Scientist: The target is a CipC-like antibiotic response protein: MGHDQSKQAHEAIYGDQPPHESSWTHELIGGAAGFAAMKAYEDHVRSTGQQVSHPLMKEMLAGFAAAEVDKLFETKGLDFLDREEAKRQAVQQAHAIAEEKYGPGGTFNG

The starting nanobody, numbered sequentially along its chain, is: QVQLVESGGGLVQAGGSLRLSCAASGSISNIYRMGWYRQAPGKERELVAAIYSSGRTKYADSVKGRFTISRDNAKNTVYLQMNSLKPEDTAVYYCNFVLRLSSGIYGRYEKYWGKGTPVTVSS

Structure prediction before any mutation:
């Protein structure tokens, strides 16, 4: 899923009229949470003014993505879904978005 | 059309074991999840164990280490091995299958329930 599709997933879930939770998939959650993780990472860099290394960026994105998935599972009726698979896809998607947006080996510079 | 048939329930003394089975009949594909729930009188139905198409498993804290979920994909059958049974495990046990019938970012899930099989654990 590319940056634009993940942004659309994020807008769907966090917008005014999200789809009913019974239609949520790992892909929808992964795209939305992955995009949210990228935004949280960028906000962190902006607030600190600190460049991070590419490996640290990937760790931060994974942490933000996993935490967002946990938040969704704790607040939505998603009990039948595999939470760990949703986390795996969210982390994968956050990394893919960052590579697309910042280039291979790149990071966000503020 | 999917019909789920449970078996293996009954009366057992505390410390004993039971093995529940649940087989699906009919034409089924794309099983996403198989699982077991239970409901004791006066209590809400709770998840006991689940196994996902990936092979990943999930257990309620109250049964970890004592119960084991397994499956036979060729037979569309899920099992629950229940060891070291306690009176608190007394409930009606229901099997549950979840099928995913669509591709893409939005799902269409069909959920099927068995009629339940009673398990009574005497002290």
């Amino acid at each position: 899923m590319g940056h634009d599709q993940s942004k659309q997933a994020h807008e769907a879930i966090y917008g005014d009229q999200p789809p009913h939770e019974s239609s949520w998939t790992h892909e929808l959650i992964g795209g939305a949470a992955g995009f949210a993780a990228m935004k949280a990472y960028e906000d962190h860099v902006r607030s600190t003014g600190q460049q991070v290394s590419h490996p640290l960026m990937k760790e931060m994105l994974a942490g933000f993505a996993a935490a967002e998935v946990d938040k969704l599972f704790e607040t939505k009726g998603l009990d039948f879904l595999d939470r760990e698979e949703a986390k795996r896809q969210a982390v994968q998607q956050a990394h893919a978005i960052a590579e697309e947006k910042y280039g291979p080996g790149g990071t966000f510079n503020g | 059309q999917v019909q789920l048939v449970e078996s293996g329930g009954g009366l057992v003394q505390a410390g004993g074991s039971l093995r529940l089975s649940c087989a699906a009949s009919g034409s089924i594909s794309n099983i996403y999840r198989m699982g077991w729930y239970r409901q004791a009188p006066g209590k809400e139905r709770e998840l006991v164990a689940a196994i996902y198409s990936s092979g990943r498993t999930k257990y309620a804290d109250s049964v970890k280490g004592r119960f084991t979920i397994s499956r036979d994909n060729a037979k569309n059958t899920v099992y629950l091995q229940m060891n070291s049974l306690k009176p608190e495990d007394t409930a009606v046990y229901y099997c549950n299958f979840v099928l995913r019938l669509s591709s893409g970012i939005y799902g269409r899930y069909e959920k099927y329930w068995g009629k339940g099989t009673p398990v009574t654990v005497s002290s």

How does it sit?

Colleague: All structures and binding outcomes here are computed, not measured. The binder's CDR3 lies along target Ser23 to Leu28 and reaches Phe80 and Leu81, while CDR1 and CDR2 gather around target Phe80 to Asp82. This is our baseline, which changes only when a variant improves on it.

Scientist: What about Tyr52→Val + Tyr106→Trp? Binder Tyr52 hydrogen-bonds to the backbone of target Phe80 and Leu81; Tyr106 touches target Pro19 and Leu28.

Colleague: Predicted affinity decreases. Val52 only grazes target Asp82, Trp106 meets target Ala12, and CDR3's backbone bonds rearrange. Either swap could be responsible.

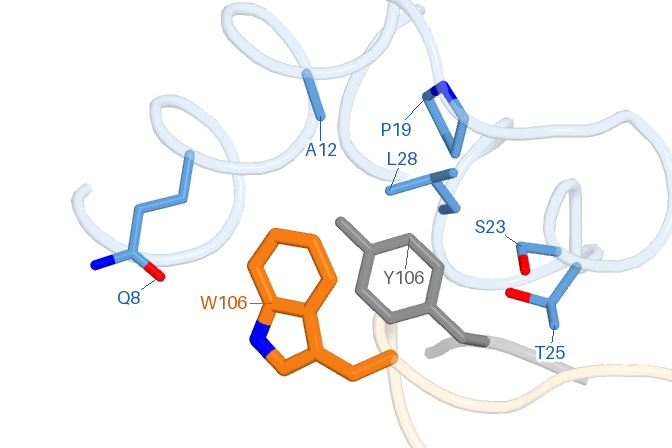
Tyr106→Trp near target Ala12, Pro19 and Leu28, with the old side chain gray, the new orange and target residues blue. In every panel, a dashed line is a polar contact in that particular model; the description keeps to bonds found in a majority of the models.

Scientist: And Tyr32→Asp + Arg33→Pro? Both CDR1 residues touch target Phe80, and Tyr32 also hydrogen-bonds to target His26 and Asp82.

Colleague: Predicted affinity is about unchanged, so the baseline stays. Asp32 loses contact and Pro33 keeps little, but a new salt bridge from binder Lys58 to target Asp79 may compensate.

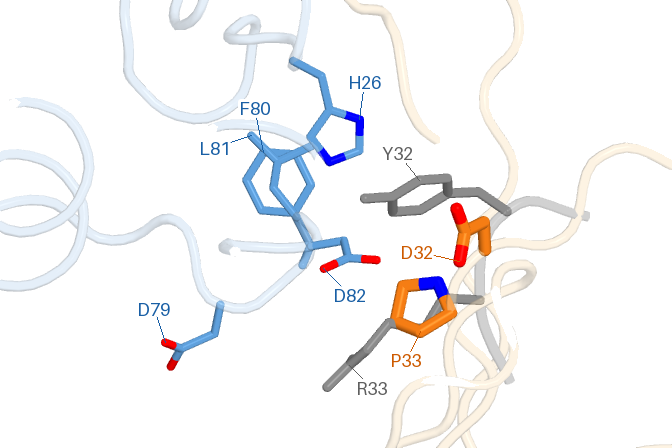
Tyr32→Asp + Arg33→Pro beside target His26, Phe80 and Asp82.

Scientist: Tyr52→Phe + Tyr109→Phe? Both tyrosines contact target Phe80 and Leu81.

Colleague: This is expected to be a stronger binder and becomes the baseline. Phe52 loses the hydrogen bonds but still rests against the target, while Phe109 adds target Thr25. Better nonpolar packing may explain it.

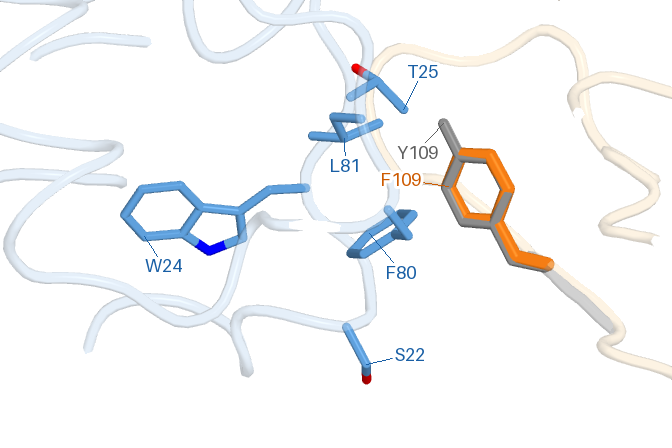
Tyr109→Phe among target Thr25, Phe80 and Leu81.

Scientist: Gly107→Asn + Phe109→Val? The glycine shares a backbone hydrogen bond with target Ser23; the ring covers target Thr25, Phe80 and Leu81.

Colleague: Predicted affinity decreases sharply, and no reliable binding arrangement emerges. Asparagine may crowd the backbone pairing, while valine offers less surface.

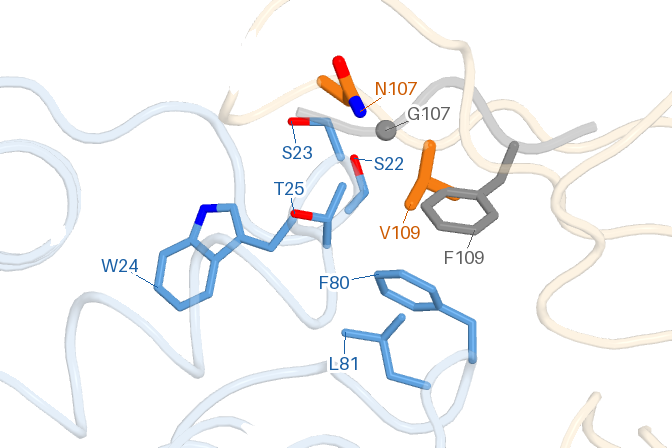
Gly107→Asn + Phe109→Val near target Ser23, Thr25 and Phe80.

Scientist: Arg56→Pro + Gly107→Arg? Binder Arg56 forms a salt bridge with target Asp82, and Gly107 pairs with target Ser23.

Colleague: They are expected to reduce affinity greatly, leaving the placement uncertain. Proline cannot keep the salt bridge, and arginine may be too bulky at 107.

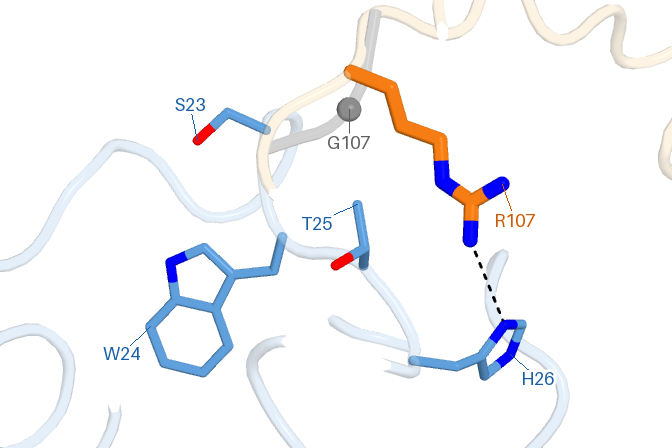
Gly107→Arg beside target Ser23, Trp24 and Thr25.

Scientist: In CDR2, Phe52→Ile + Lys58→Ala? The ring lies against target Leu81 and Asp82; the lysine brushes target Asp79.

Colleague: A much weaker binder is expected, with no dependable geometry. A branched side chain may substitute poorly for the flat ring, though the lysine could also matter.

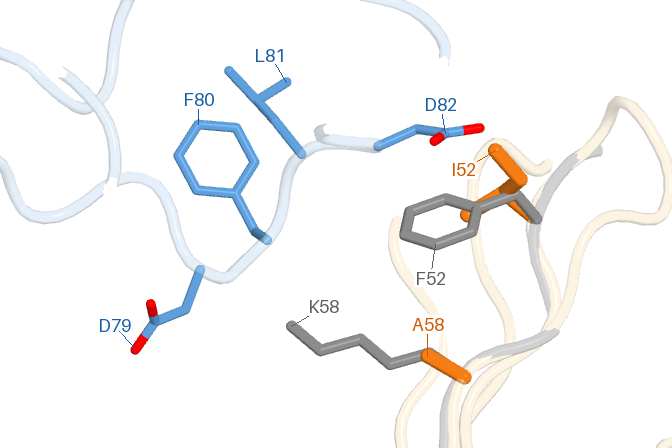
Phe52→Ile + Lys58→Ala laid onto the baseline's pose, near target Asp79, Leu81 and Asp82.

Scientist: Phe52→Arg + Tyr106→Leu, replacing the rings on target Leu81 and Leu28, respectively?

Colleague: Predicted affinity decreases steeply. The new contacts are uncertain, but losing aromatic packing on both patches is a plausible cause.

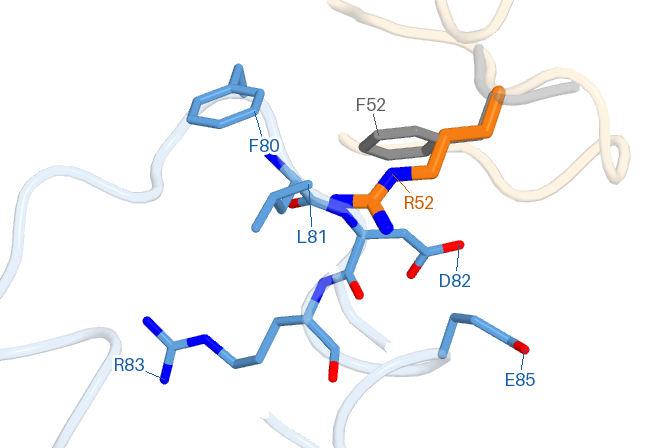
Phe52→Arg laid onto the baseline's pose, near target Leu81, Asp82 and Glu85.

Scientist: Tyr106→Leu + Phe109→Asp? Those rings touch target Pro19 and Phe80, respectively, among others.

Colleague: This is expected to be a far weaker binder, and it cannot be placed reliably. Burying a carboxylate against target Phe80 and Leu81 would probably be costly.

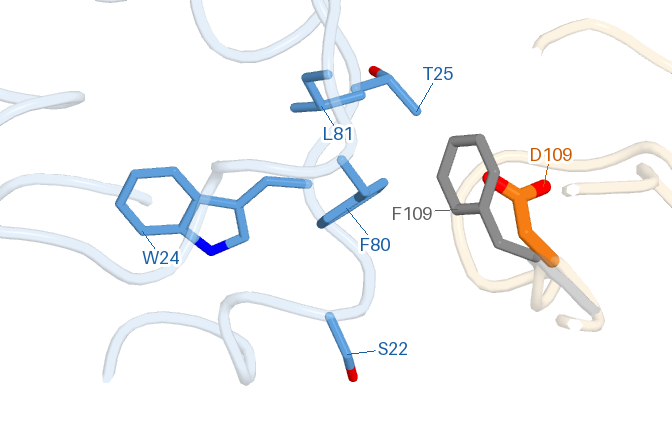
Phe109→Asp laid onto the baseline's pose, near target Thr25, Phe80 and Leu81.

Scientist: Phe52→Leu + Ile105→Phe + Glu110→Arg? Phe52 meets target Leu81, Ile105 meets target Glu27 and Leu28, and Glu110 has no lasting partner.

Colleague: Predicted affinity decreases greatly, without a trustworthy complex. Losing the ring at 52 is again a suspect, but three swaps obscure the cause.

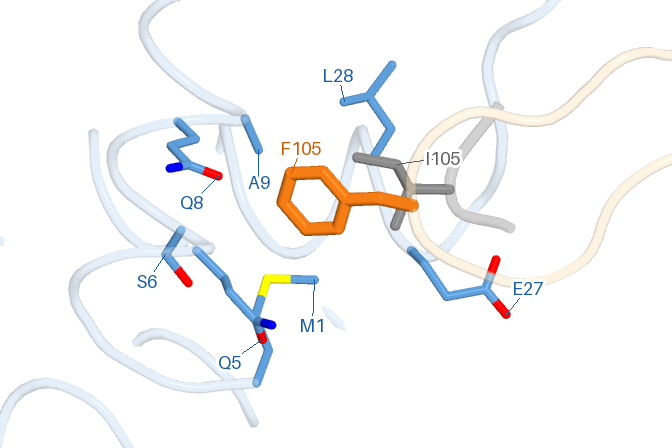
Ile105→Phe near target Met1, Glu27 and Leu28.

Scientist: Gly107→Ser + Phe109→Tyr, at the contacts with target Ser23 and Phe80?

Colleague: The pair is expected to reduce affinity sharply, and the docking is unresolved. The starting design accommodates Tyr109, so serine seems the likelier problem.

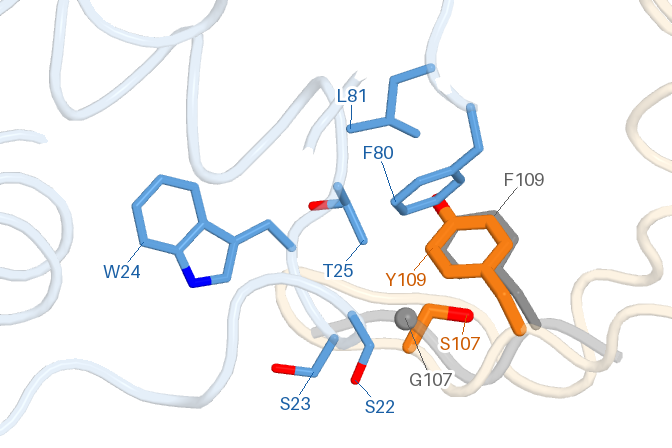
Gly107→Ser + Phe109→Tyr beside target Ser23, Phe80 and Leu81.

Scientist: Gly107→Ala + Phe109→Trp, at those same contacts?

Colleague: Predicted affinity increases, and both swaps join the baseline. Ala107 keeps the backbone bond. Trp109 retains the ring contacts, adds target Ser23 and hydrogen-bonds to target Trp24's backbone. The indole's broad face and NH donor probably help, though neither swap is tested alone.

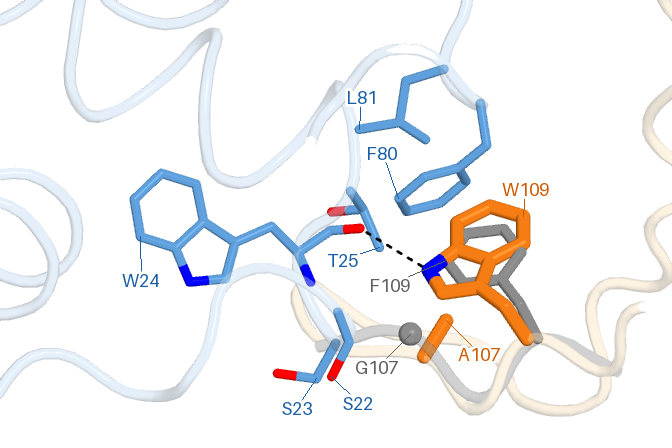
Gly107→Ala + Phe109→Trp beside target Ser23, Trp24 and Phe80.

Scientist: Ser54→Ala + Tyr106→Lys? The serine skims target Asp82; the tyrosine now touches target Pro19, Ser23 and Leu28.

Colleague: A weaker binder is expected. Ala54 makes no steady contact and Lys106 keeps only target Pro19, suggesting that a flexible, charged chain covers this patch poorly.

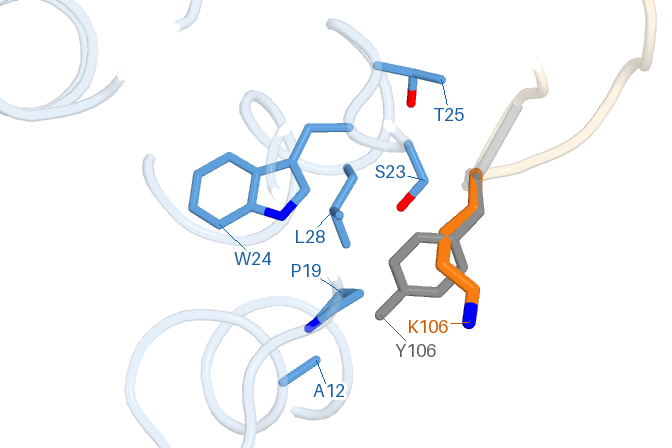
Tyr106→Lys near target Pro19, Ser23 and Leu28.

Scientist: Tyr32→Ile + Arg56→His? Tyr32 contacts target His26, Leu81 and Asp82; Arg56 now forms salt bridges with target Asp82 and Glu85.

Colleague: Predicted affinity decreases. Ile32 disengages, and His56 hydrogen-bonds to target Asp82 without either salt bridge. Mostly neutral histidine probably suits this acidic patch less well.

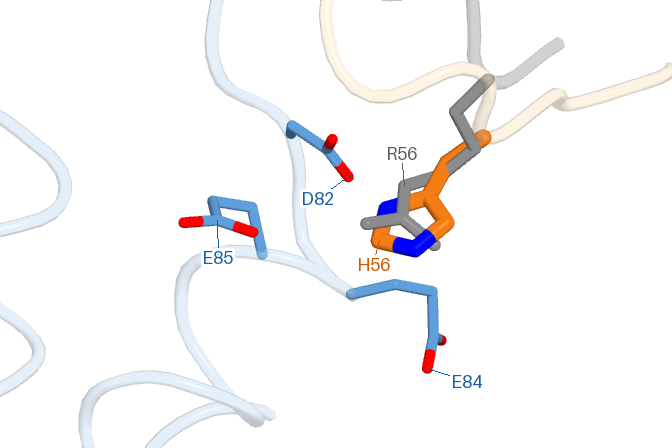
Arg56→His facing target Asp82, Glu84 and Glu85.

Scientist: Ile105→Trp + Trp109→Asp? Ile105 contacts target Thr25 and Leu28, while Trp109 spans target Ser23 to Thr25, Phe80 and Leu81.

Colleague: They are expected to reduce affinity severely, with no clear binding mode. As before, aspartate at 109 may be incompatible with the hydrophobic surface.

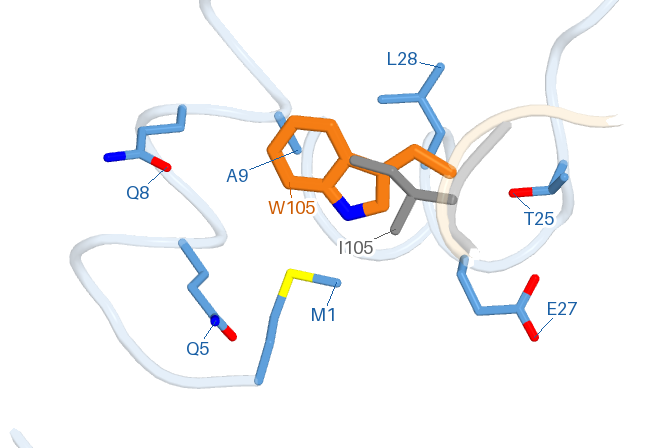
Ile105→Trp near target Gln5, Thr25 and Leu28.

Scientist: Tyr32→Arg + Ser54→Ile? The tyrosine leans on target His26 and Leu81; the serine just reaches target Asp82.

Colleague: This is expected to be a weaker binder. Arg32 finds no stable partner and Ile54 remains marginal. Losing the ring may contribute, but the Asp32 variant loses it without a net penalty, so contacts don't fully explain this.

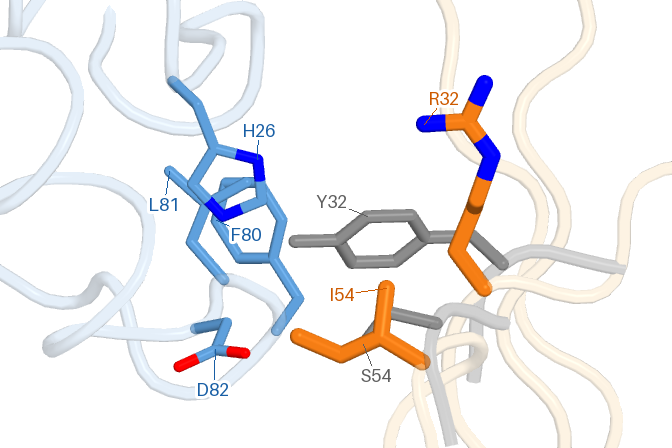
Tyr32→Arg + Ser54→Ile near target His26, Leu81 and Asp82.

Scientist: Arg33→Trp + Ser54→Asn? Arg33 rests on target Phe80, with Ser54 at the edge of target Asp82.

Colleague: Predicted affinity decreases drastically, and no convincing fit appears. Tryptophan might crowd target Phe80, but that is speculative.

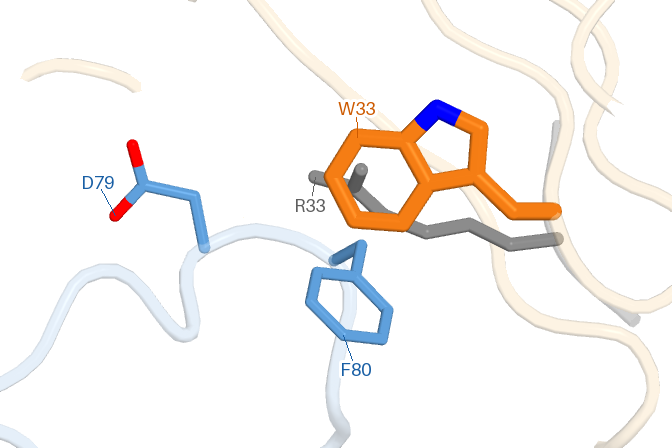
Arg33→Trp beside target Asp79 and Phe80.

Scientist: Phe52→Tyr + Ile105→Trp + Lys111→His? The old side chains touch target Leu81, Leu28 and Phe80, respectively.

Colleague: Together they are expected to enhance affinity, and all enter the baseline. Tyr52 regains its hydrogen bonds to the target backbone, and His111 stays on target Phe80. Trp105 spreads across target Met1, Gln5, Gln8, Ala9, Glu27 and Leu28. That wider coverage probably helps, and suggests that Asp109 is the liability in the earlier Trp105 variant.

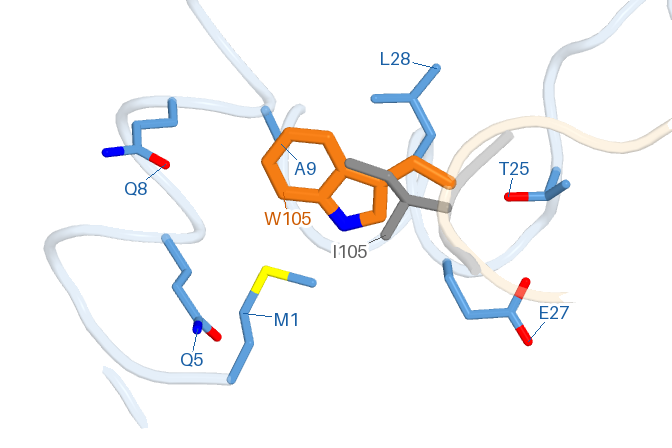
Ile105→Trp among target Met1, Gln5, Gln8, Ala9 and Leu28.

Scientist: Which design is best overall?

Colleague: That one, expected to be a far stronger binder than the start. It carries Ile105→Trp + Gly107→Ala + Tyr109→Trp + Lys111→His, and reads: QVQLVESGGGLVQAGGSLRLSCAASGSISNIYRMGWYRQAPGKERELVAAIYSSGRTKYADSVKGRFTISRDNAKNTVYLQMNSLKPEDTAVYYCNFVLRLSSGWYARWEHYWGKGTPVTVSS

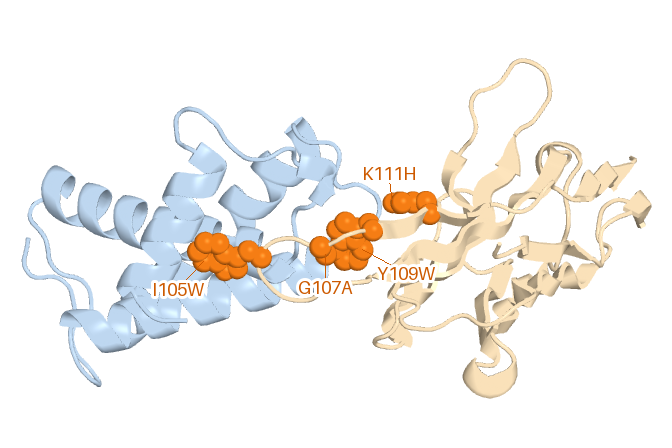
The final complex, with the target pale blue, the binder pale orange and side chains differing from the start as orange spheres.

Scientist: So what does this target want from a binder?

Colleague: The predictions favor broad aromatic contacts alongside backbone pairing with target Ser23 and Thr25. In the binder's CDR3, that means Trp105 against the target's N-terminal helix, Tyr106 over target Pro19 and Leu28, and Trp109 bridging target Thr25, Phe80 and Leu81, with glycine or alanine at 107. In CDR2, they favor tyrosine or phenylalanine at 52 and arginine at 56, facing the acidic patch around target Asp82.

They disfavor nonaromatic residues at binder positions 52 and 109, anything larger than alanine at 107, and the tested replacements for Tyr106. Evidence at 32, 33 and 111 is less clear. Because every variant combines swaps, each single-position preference remains an inference.